Researcher: The target is the tyrosine recombinase XerD from an uncultured Acetatifactor species: MKTTDFAECLTAFLKIYLSSRNMSENTVKSYRDTFKLILVFSEEQYHISAERLTLEKFNSDFIENFLMWLNTNRDNSVSTQNQRLAAIHAFIHYIKTRKPEYLFQNQRILEISSLRQPQPELAYLTAETVKSVIAEISMTTRFGRRDAVLLSLLYDSAARVQELTDLRVRDVRLVKPYTVTLTGKGNKARTVPISTNMAEILKSYIKENHLSVNEKLDYPLFFNHQRHKMTRAGIA

The starting minibinder has 82 residues: MSLEEQLEELLAELAEALEEGNPRAFRRLFVAAAIVAQEIYDEAEDDDEDSERSRRLAREALRRIEELAEEFLRRLRRRRRQ

A model of the two together, with the target as the first chain:
Amino acid sequence: MKTTDFAECLTAFLKIYLSSRNMSENTVKSYRDTFKLILVFSEEQYHISAERLTLEKFNSDFIENFLMWLNTNRDNSVSTQNQRLAAIHAFIHYIKTRKPEYLFQNQRILEISSLRQPQPELAYLTAETVKSVIAEISMTTRFGRRDAVLLSLLYDSAARVQELTDLRVRDVRLVKPYTVTLTGKGNKARTVPISTNMAEILKSYIKENHLSVNEKLDYPLFFNHQRHKMTRAGIA
Amino acid sequence: MSLEEQLEELLAELAEALEEGNPRAFRRLFVAAAIVAQEIYDEAEDDDEDSERSRRLAREALRRIEELAEEFLRRLRRRRRQ
């Protein structure tokens, strides 16, 4: 079977380039999983099999449609979508100097923005690693468990730490569609989706801390010993 | 103590918890270090050289945390098989 220019570049990217940059196993796996999903999307929505997908067809319209397809058909957390886009951007940076004939097309792909601040060109601490470290054994302290839930939400929502420490119980929607409402700079609120798994973690946290009653809707979701919202210094 | 100093101490303690085989300490320190590193990244919001330096420091710390966590998970899986 003759390989396309896309397949050749992708193989070199995943096997050679990422190894030379000392990327973690979880990061390489996350990037590989993104391109597996791209191939599924290509087949299902464009009827382009893996052996026919070329760099010419891997353009900004294709990528925007892929991200839309992920949101509606697969996995719709902000963190997951941003991780998928980060993998695509890393690949485009890899081929940019190696395939100058696609310079304009590739620049357009790099201009597709994330739902939050752009992720680093290469993702270094992955959501999969975070989930794996904190999922298996309960923290022994209430505030250790609080901080683990906060970190899980941070990665699922791609929020800023301050946005999470400012959350109230009312800001979390735990019936479908699962969302959290974040308040950023300038007191501007945004509502972002969270995964089903994150929603289950939050349900357990709220139950453990007796936060499920209407009288506590304005209480901080993440609180310190004095039942006030936690500060960033309180993590230590 | 600055967030950068806190992160430095947390990374040292995290590495020590891994070597000592203390899973509870490791998980606690992992969570703390990851949050502090992200906080440093969040606060580096400008396009100037100081902000880029802080973002680079945070990214390097997150890479180190990922490496330690992967080794932790490898050791944890090995213990379960024994």
């Amino acid at each position: 079977m003759k390989t396309t220019d896309f397949a050749e570049c992708l193989t070199a990217f995943l096997k050679i380039y990422l190894s030379s940059r000392n990327m973690s196993e979880n990061t390489v796996k996350s990037y590989r999983d993104t391109f597996k999903l791209i191939l599924v999307f290509s087949e299902e929505q464009y009827h382009i099999s893996a052996e026919r997908l070329t760099l010419e067809k891997f353009n900004s319209d294709f990528i925007e449609n892929f991200l839309m397809w992920l949101n509606t058909n697969r996995d719709n957390s902000v963190s997951t979508q941003n991780q998928r886009l980060a993998a695509i951007h890393a690949f485009i940076h890899y081929i940019k100097t190696r395939k100058p004939e696609y310079l304009f097309q590739n620049q357009r792909i790099l201009e597709i923005s994330s739902l939050r601040q752009p992720q680093p060109e290469l993702a270094y601490l992955t959501a999969e690693t975070v989930k794996s470290v904190i999922a298996e054994i309960s923290m022994t302290t209430r505030f250790g468990r609080r901080d683990a839930v906060l970190l899980s939400l941070l990665y699922d929502s791609a929020a800023r730490v301050q946005e999470l420490t400012d959350l109230r119980v009312r800001d979390v929607r735990l019936v479908k569609p699962y969302t959290v409402t974040l308040t950023g700079k300038g007191n501007k609120a945004r509502t972002v989706p969270i995964s089903t798994n994150m929603a289950e973690i939050l349900k357990s946290y709220i139950k453990e801390n007796h936060l499920s009653v209407n009288e506590k809707l304005d209480y901080p979701l993440f609180f310190n010993h004095q039942r006030h919202k936690m500060t960033r210094a309180g993590i230590a | 103590m600055s967030l950068e100093e806190q992160l430095e101490e947390l990374l040292a303690e995290l590495a020590e918890a891994l070597e000592e085989g203390n899973p509870r300490a490791f998980r606690r320190l992992f969570v703390a270090a990851a949050i502090v590193a992200q906080e440093i990244y969040d606060e580096a919001e400008d396009d100037d050289e100081d902000s880029e330096r802080s973002r680079r420091l945070a990214r390097e710390a997150l890479r180190r945390i990922e490496e330690l966590a992967e080794e932790f998970l490898r050791r944890l899986r090995r213990r379960r098989r024994q």

Where do they meet?

Modeller: The binder's second helix lies along a hydrophobic target patch including Leu125, Val133 and Leu151, and reaches the loop at Arg160. Its third helix meets polar target residues such as Ser24 and Thr129. All structures and effects on binding here are computed, not measured.

Researcher: Does Phe30→Tyr with Glu39→Arg strengthen binding?

Modeller: No, predicted binding gets far weaker. Originally, binder Phe30 sits in the hydrophobic patch and Glu39 pairs with target Arg232. This candidate cannot be placed reliably, so a buried hydroxyl and charge repulsion are only possible explanations.

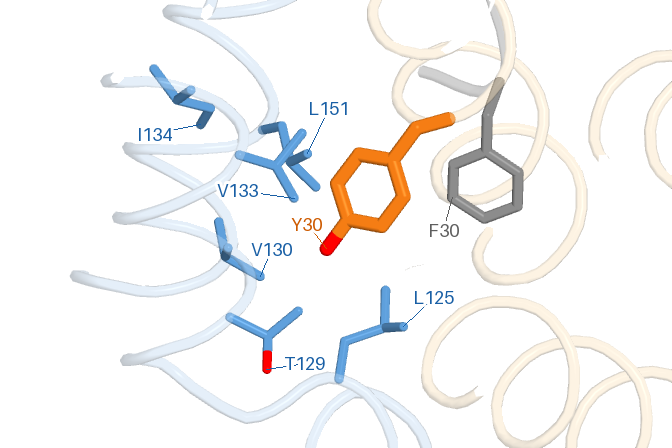
Phe30→Tyr, old side chain gray and new orange, with target residues including Leu125, Val133 and Leu151 in blue. The close-ups each come from a single predicted structure, whose polar contacts are dashed; the description keeps to bonds found in a majority of the models.

Researcher: True or false: Ala32→Arg changes the starting design's binding very little.

Modeller: False; predicted binding improves, making this the current lead. The second-helix alanine has no lasting contact, and arginine only grazes target Ile235. Binder Leu76 picks up target Glu136 while other contacts disappear, leaving the gain poorly explained.

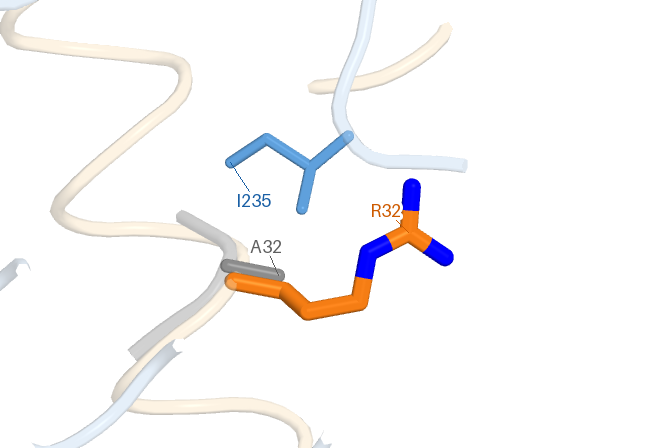
Ala32→Arg beside target Ile235.

Researcher: In what direction, if any, would Asp42→Gln move binding?

Modeller: Upward, in the prediction, so it joins the current lead. Both residues, late in the second helix, rest against target Arg160 and hydrogen-bond to Val161's backbone. Glutamine adds bonds to target Ala159's backbone and, through its own backbone, to Arg160. An amide both donates and accepts hydrogen bonds, which probably suits this loop.

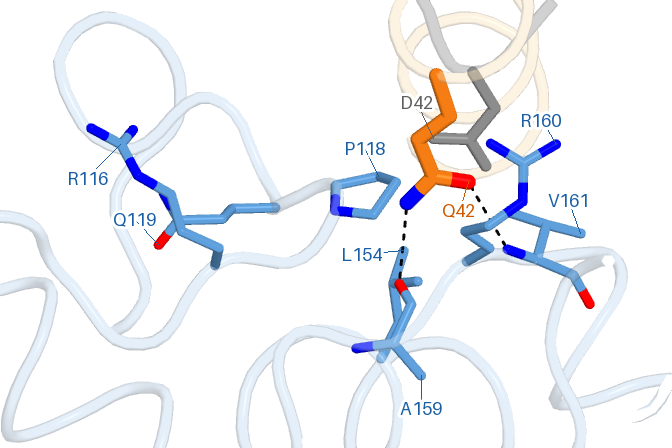
Asp42→Gln with target Ala159, Arg160 and Val161.

Researcher: Would an Ala34→Leu candidate be preferred over the current lead?

Modeller: No, the lead is predicted to bind better. Alanine touches target Leu151. Leucine also reaches target Tyr155, but the binder shifts, and its Arg27 loses contacts with target Ile137 and Met139. The extra bulk may disturb the helix's seating.

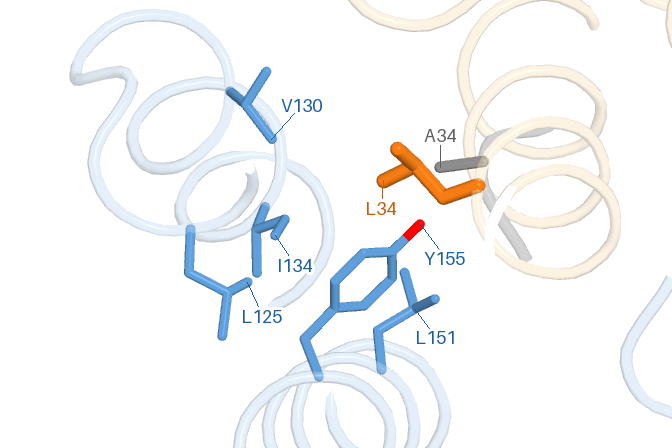
Ala34→Leu near target Leu151 and Tyr155.

Researcher: Is binding impaired by Arg27→Trp?

Modeller: Yes, severely, in the model. Arginine, early in the second helix, hydrogen-bonds to target Ile137's backbone and touches Met139. Tryptophan instead lies against target Val133 and Glu136, and binder Phe30 loses target Val130. A rigid ring seems a poor substitute for a flexible, charged donor.

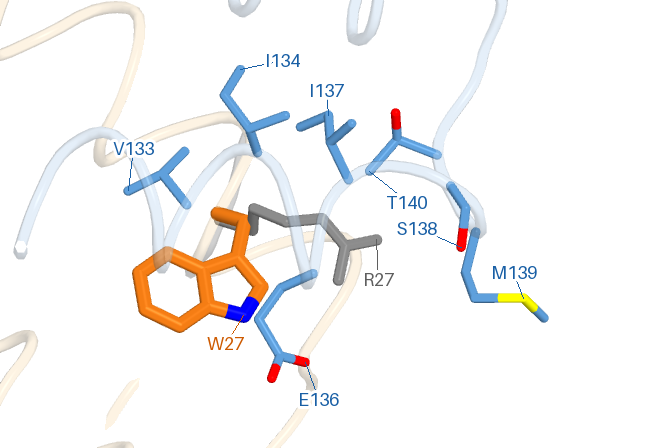
Arg27→Trp with target Val133, Glu136, Ile137 and Met139.

Researcher: Will Val31→Ile with Glu39→Leu let the binder engage more strongly?

Modeller: Yes, more strongly by prediction, and both enter the current lead. Isoleucine keeps valine's contacts with target Asp147, Ala148 and Leu151. Leucine stays against target Val161 but gives up glutamate's salt bridge to Arg232. Better hydrophobic packing is plausible, though neither mutation can be credited alone.

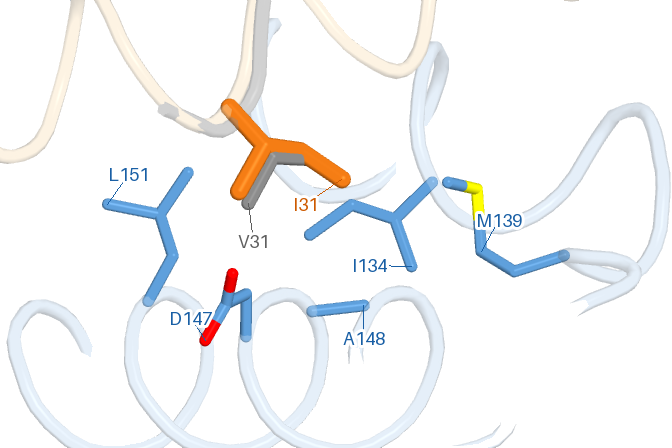
Val31→Ile with target Asp147, Ala148 and Leu151.

Researcher: Does Glu67→His strengthen binding?

Modeller: No, predicted binding stays about the same, so glutamate remains. It has no steady partner from its place on the third helix. Histidine reaches target Ser24, but that contact apparently adds little.

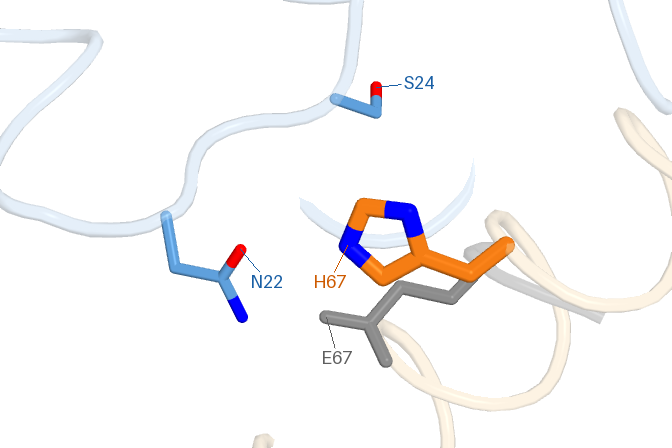
Glu67→His near target Asn22 and Ser24.

Researcher: True or false: Gln42→Glu changes binding very little.

Modeller: False; modelled binding deteriorates. Glutamate keeps the bond to target Val161's backbone but loses those to Ala159 and Arg160. It has nearly glutamine's shape but, like aspartate, lacks a side-chain donor, supporting the idea that the amide matters.

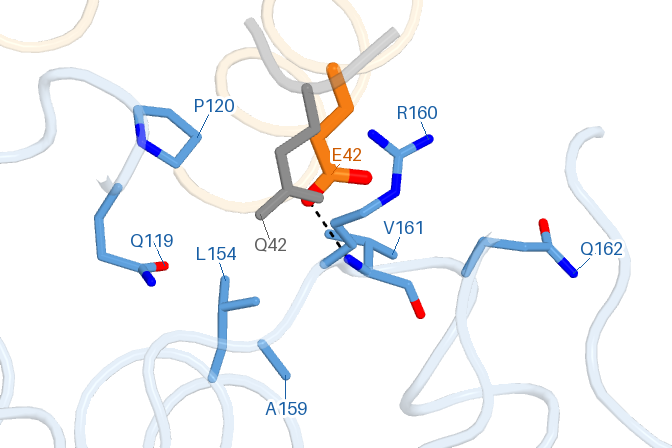
Gln42→Glu with target Ala159, Arg160 and Val161.

Researcher: Which way, if any, would Leu73→Ala move binding?

Modeller: Downward, as computed. This third-helix leucine covers target Ser132, Val133 and Glu136. Alanine keeps none of those contacts, presumably because it is too short.

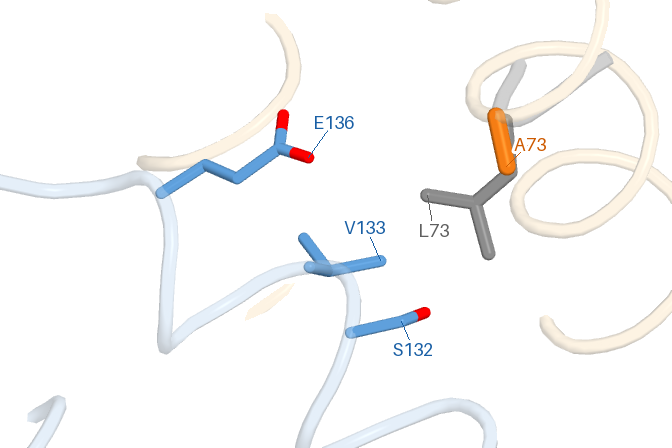
Leu73→Ala with target Ser132, Val133 and Glu136.

Researcher: Would a Phe30→Val candidate be preferred over the current lead?

Modeller: No, the lead is expected to bind far better. Phenylalanine spans target Leu125, Val130 and Val133, whereas valine merely brushes Val133. That probably leaves a hollow in the hydrophobic center of the interface.

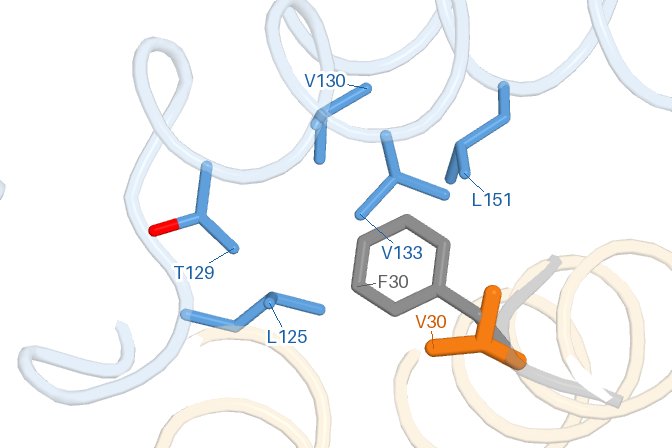
Phe30→Val with target Leu125, Val130 and Val133.

Researcher: Is binding impaired by Tyr41→Asn with Glu66→Tyr?

Modeller: Yes, predicted binding is impaired. Asparagine loses Tyr41's packing and hydrogen bond with target Glu121. Binder position 66 trades hydrogen bonds to target Ser24, Thr126 and Thr129 for new packing against Ala123 and Tyr124, and the binder shifts. Either loss could be responsible.

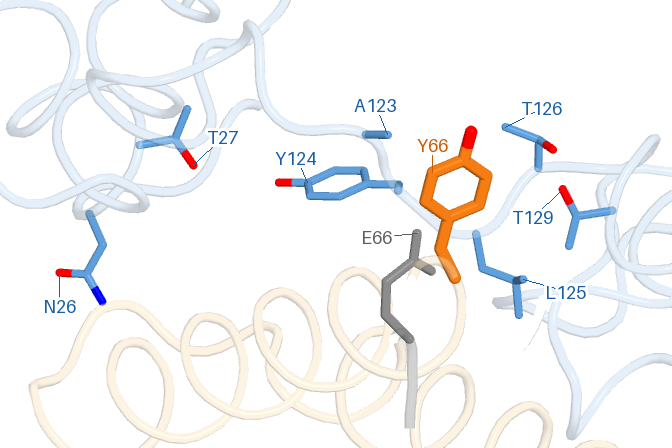
Glu66→Tyr with target Ala123, Tyr124, Thr126 and Thr129.

Researcher: Will Glu66→Phe alone let the binder engage more strongly?

Modeller: No, less strongly in the model. The ring lies against target Tyr124, Leu125 and Thr129 but cannot make glutamate's hydrogen bonds. Binder Glu70 gains one to target Thr129, apparently not enough. These target hydroxyls seem to favor a carboxylate partner.

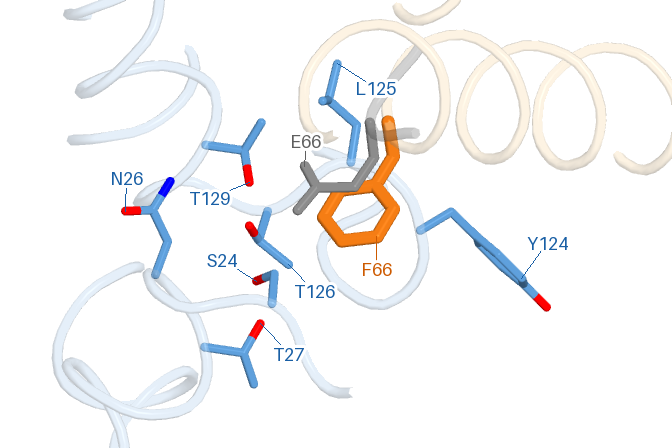
Glu66→Phe with target Ser24, Tyr124, Thr126 and Thr129.

Researcher: Does Gln38→Trp strengthen binding?

Modeller: No, computed binding stays about the same, and glutamine is kept. From the second helix, both touch target Pro120 and Leu154 and hydrogen-bond to Tyr155. Tryptophan adds packing against target Tyr155 but loses the bond to Glu121's backbone, perhaps an even trade.

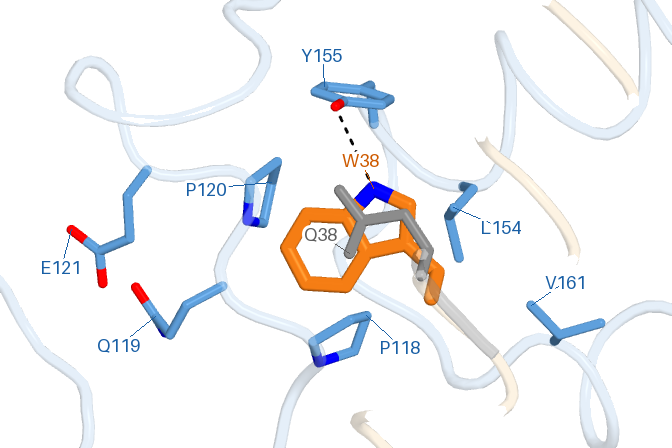
Gln38→Trp with target Pro120, Glu121, Leu154 and Tyr155.

Researcher: True or false: Arg27→Lys changes binding very little.

Modeller: True, by prediction, so arginine stays. In the current lead it rests against target Glu136 and Ile137. Lysine hydrogen-bonds to their backbones and to that of target Ile134, without a net benefit. Either flexible, positive side chain seems to serve.

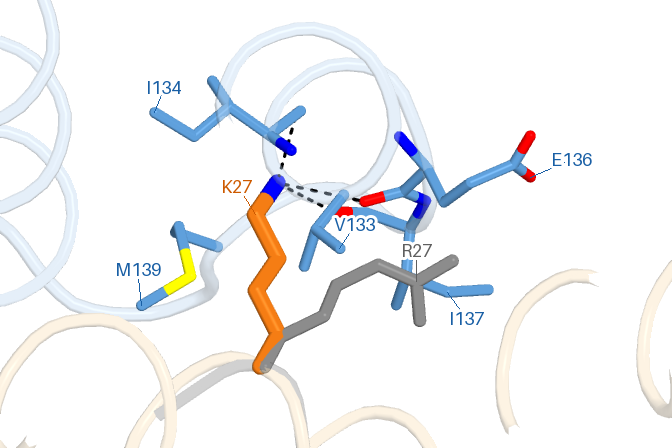
Arg27→Lys with target Ile134, Glu136 and Ile137.

Researcher: In what direction, if any, would Gln42→Tyr with Arg63→Phe move binding?

Modeller: Sharply downward, in the prediction. Tyrosine touches target Leu122 and Arg160 but loses all of glutamine's hydrogen bonds. On the third helix, phenylalanine meets target Tyr124 as arginine does. The lost bonds are the likelier cause, though the mutations are not separated.

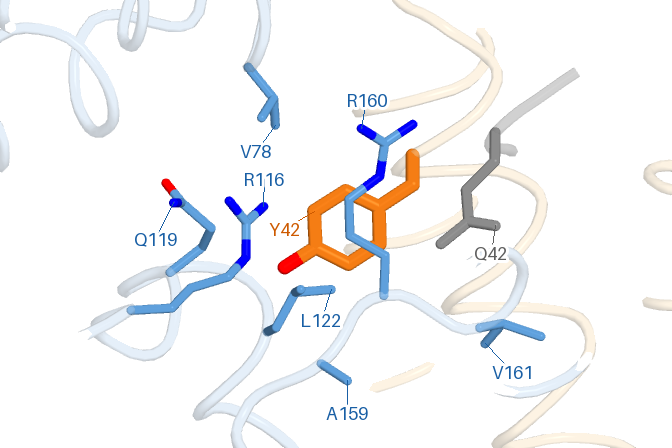
Gln42→Tyr with target Leu122, Ala159, Arg160 and Val161.

Researcher: Which design is best overall?

Modeller: The one carrying Val31→Ile, Ala32→Arg, Glu39→Leu and Asp42→Gln, which is predicted to bind far better than the start, with a confidently modelled interface: MSLEEQLEELLAELAEALEEGNPRAFRRLFIRAAIVAQLIYQEAEDDDEDSERSRRLAREALRRIEELAEEFLRRLRRRRRQ

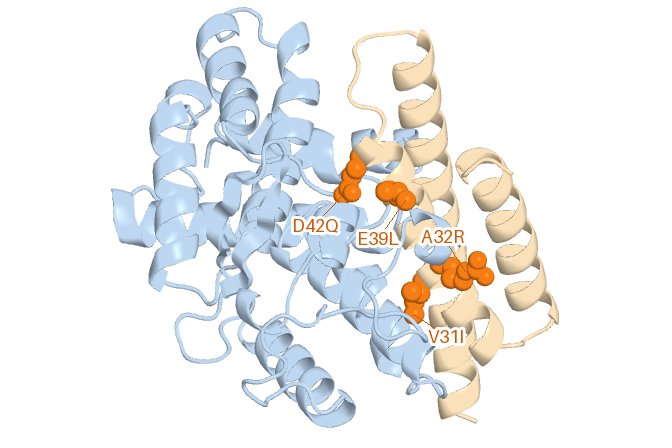
The final complex, target pale blue and binder pale orange, with the mutated side chains as orange spheres.

Researcher: What does this target want from a binder?

Modeller: The predictions favor a hydrophobic face with well-matched sizes: the binder's large Phe30 against target Leu125, Val130 and Val133, its small Ala34 against target Leu151, and its Leu73 over target Val133. Binder Ile31 and Leu39 are favored as a pair, and Arg32 helps for unclear reasons.

Around that face, they favor an amide at binder position 42 for the backbone of target Ala159 and Val161, glutamate at 66 for the target's serine and threonines, and arginine or lysine at 27. Binder positions 38 and 67 tolerate the replacements tried. The predictions argue against shrinking 30 or 73, putting leucine at 34 or an acid at 42, and trading the polar side chains at 27 or 66 for aromatic rings.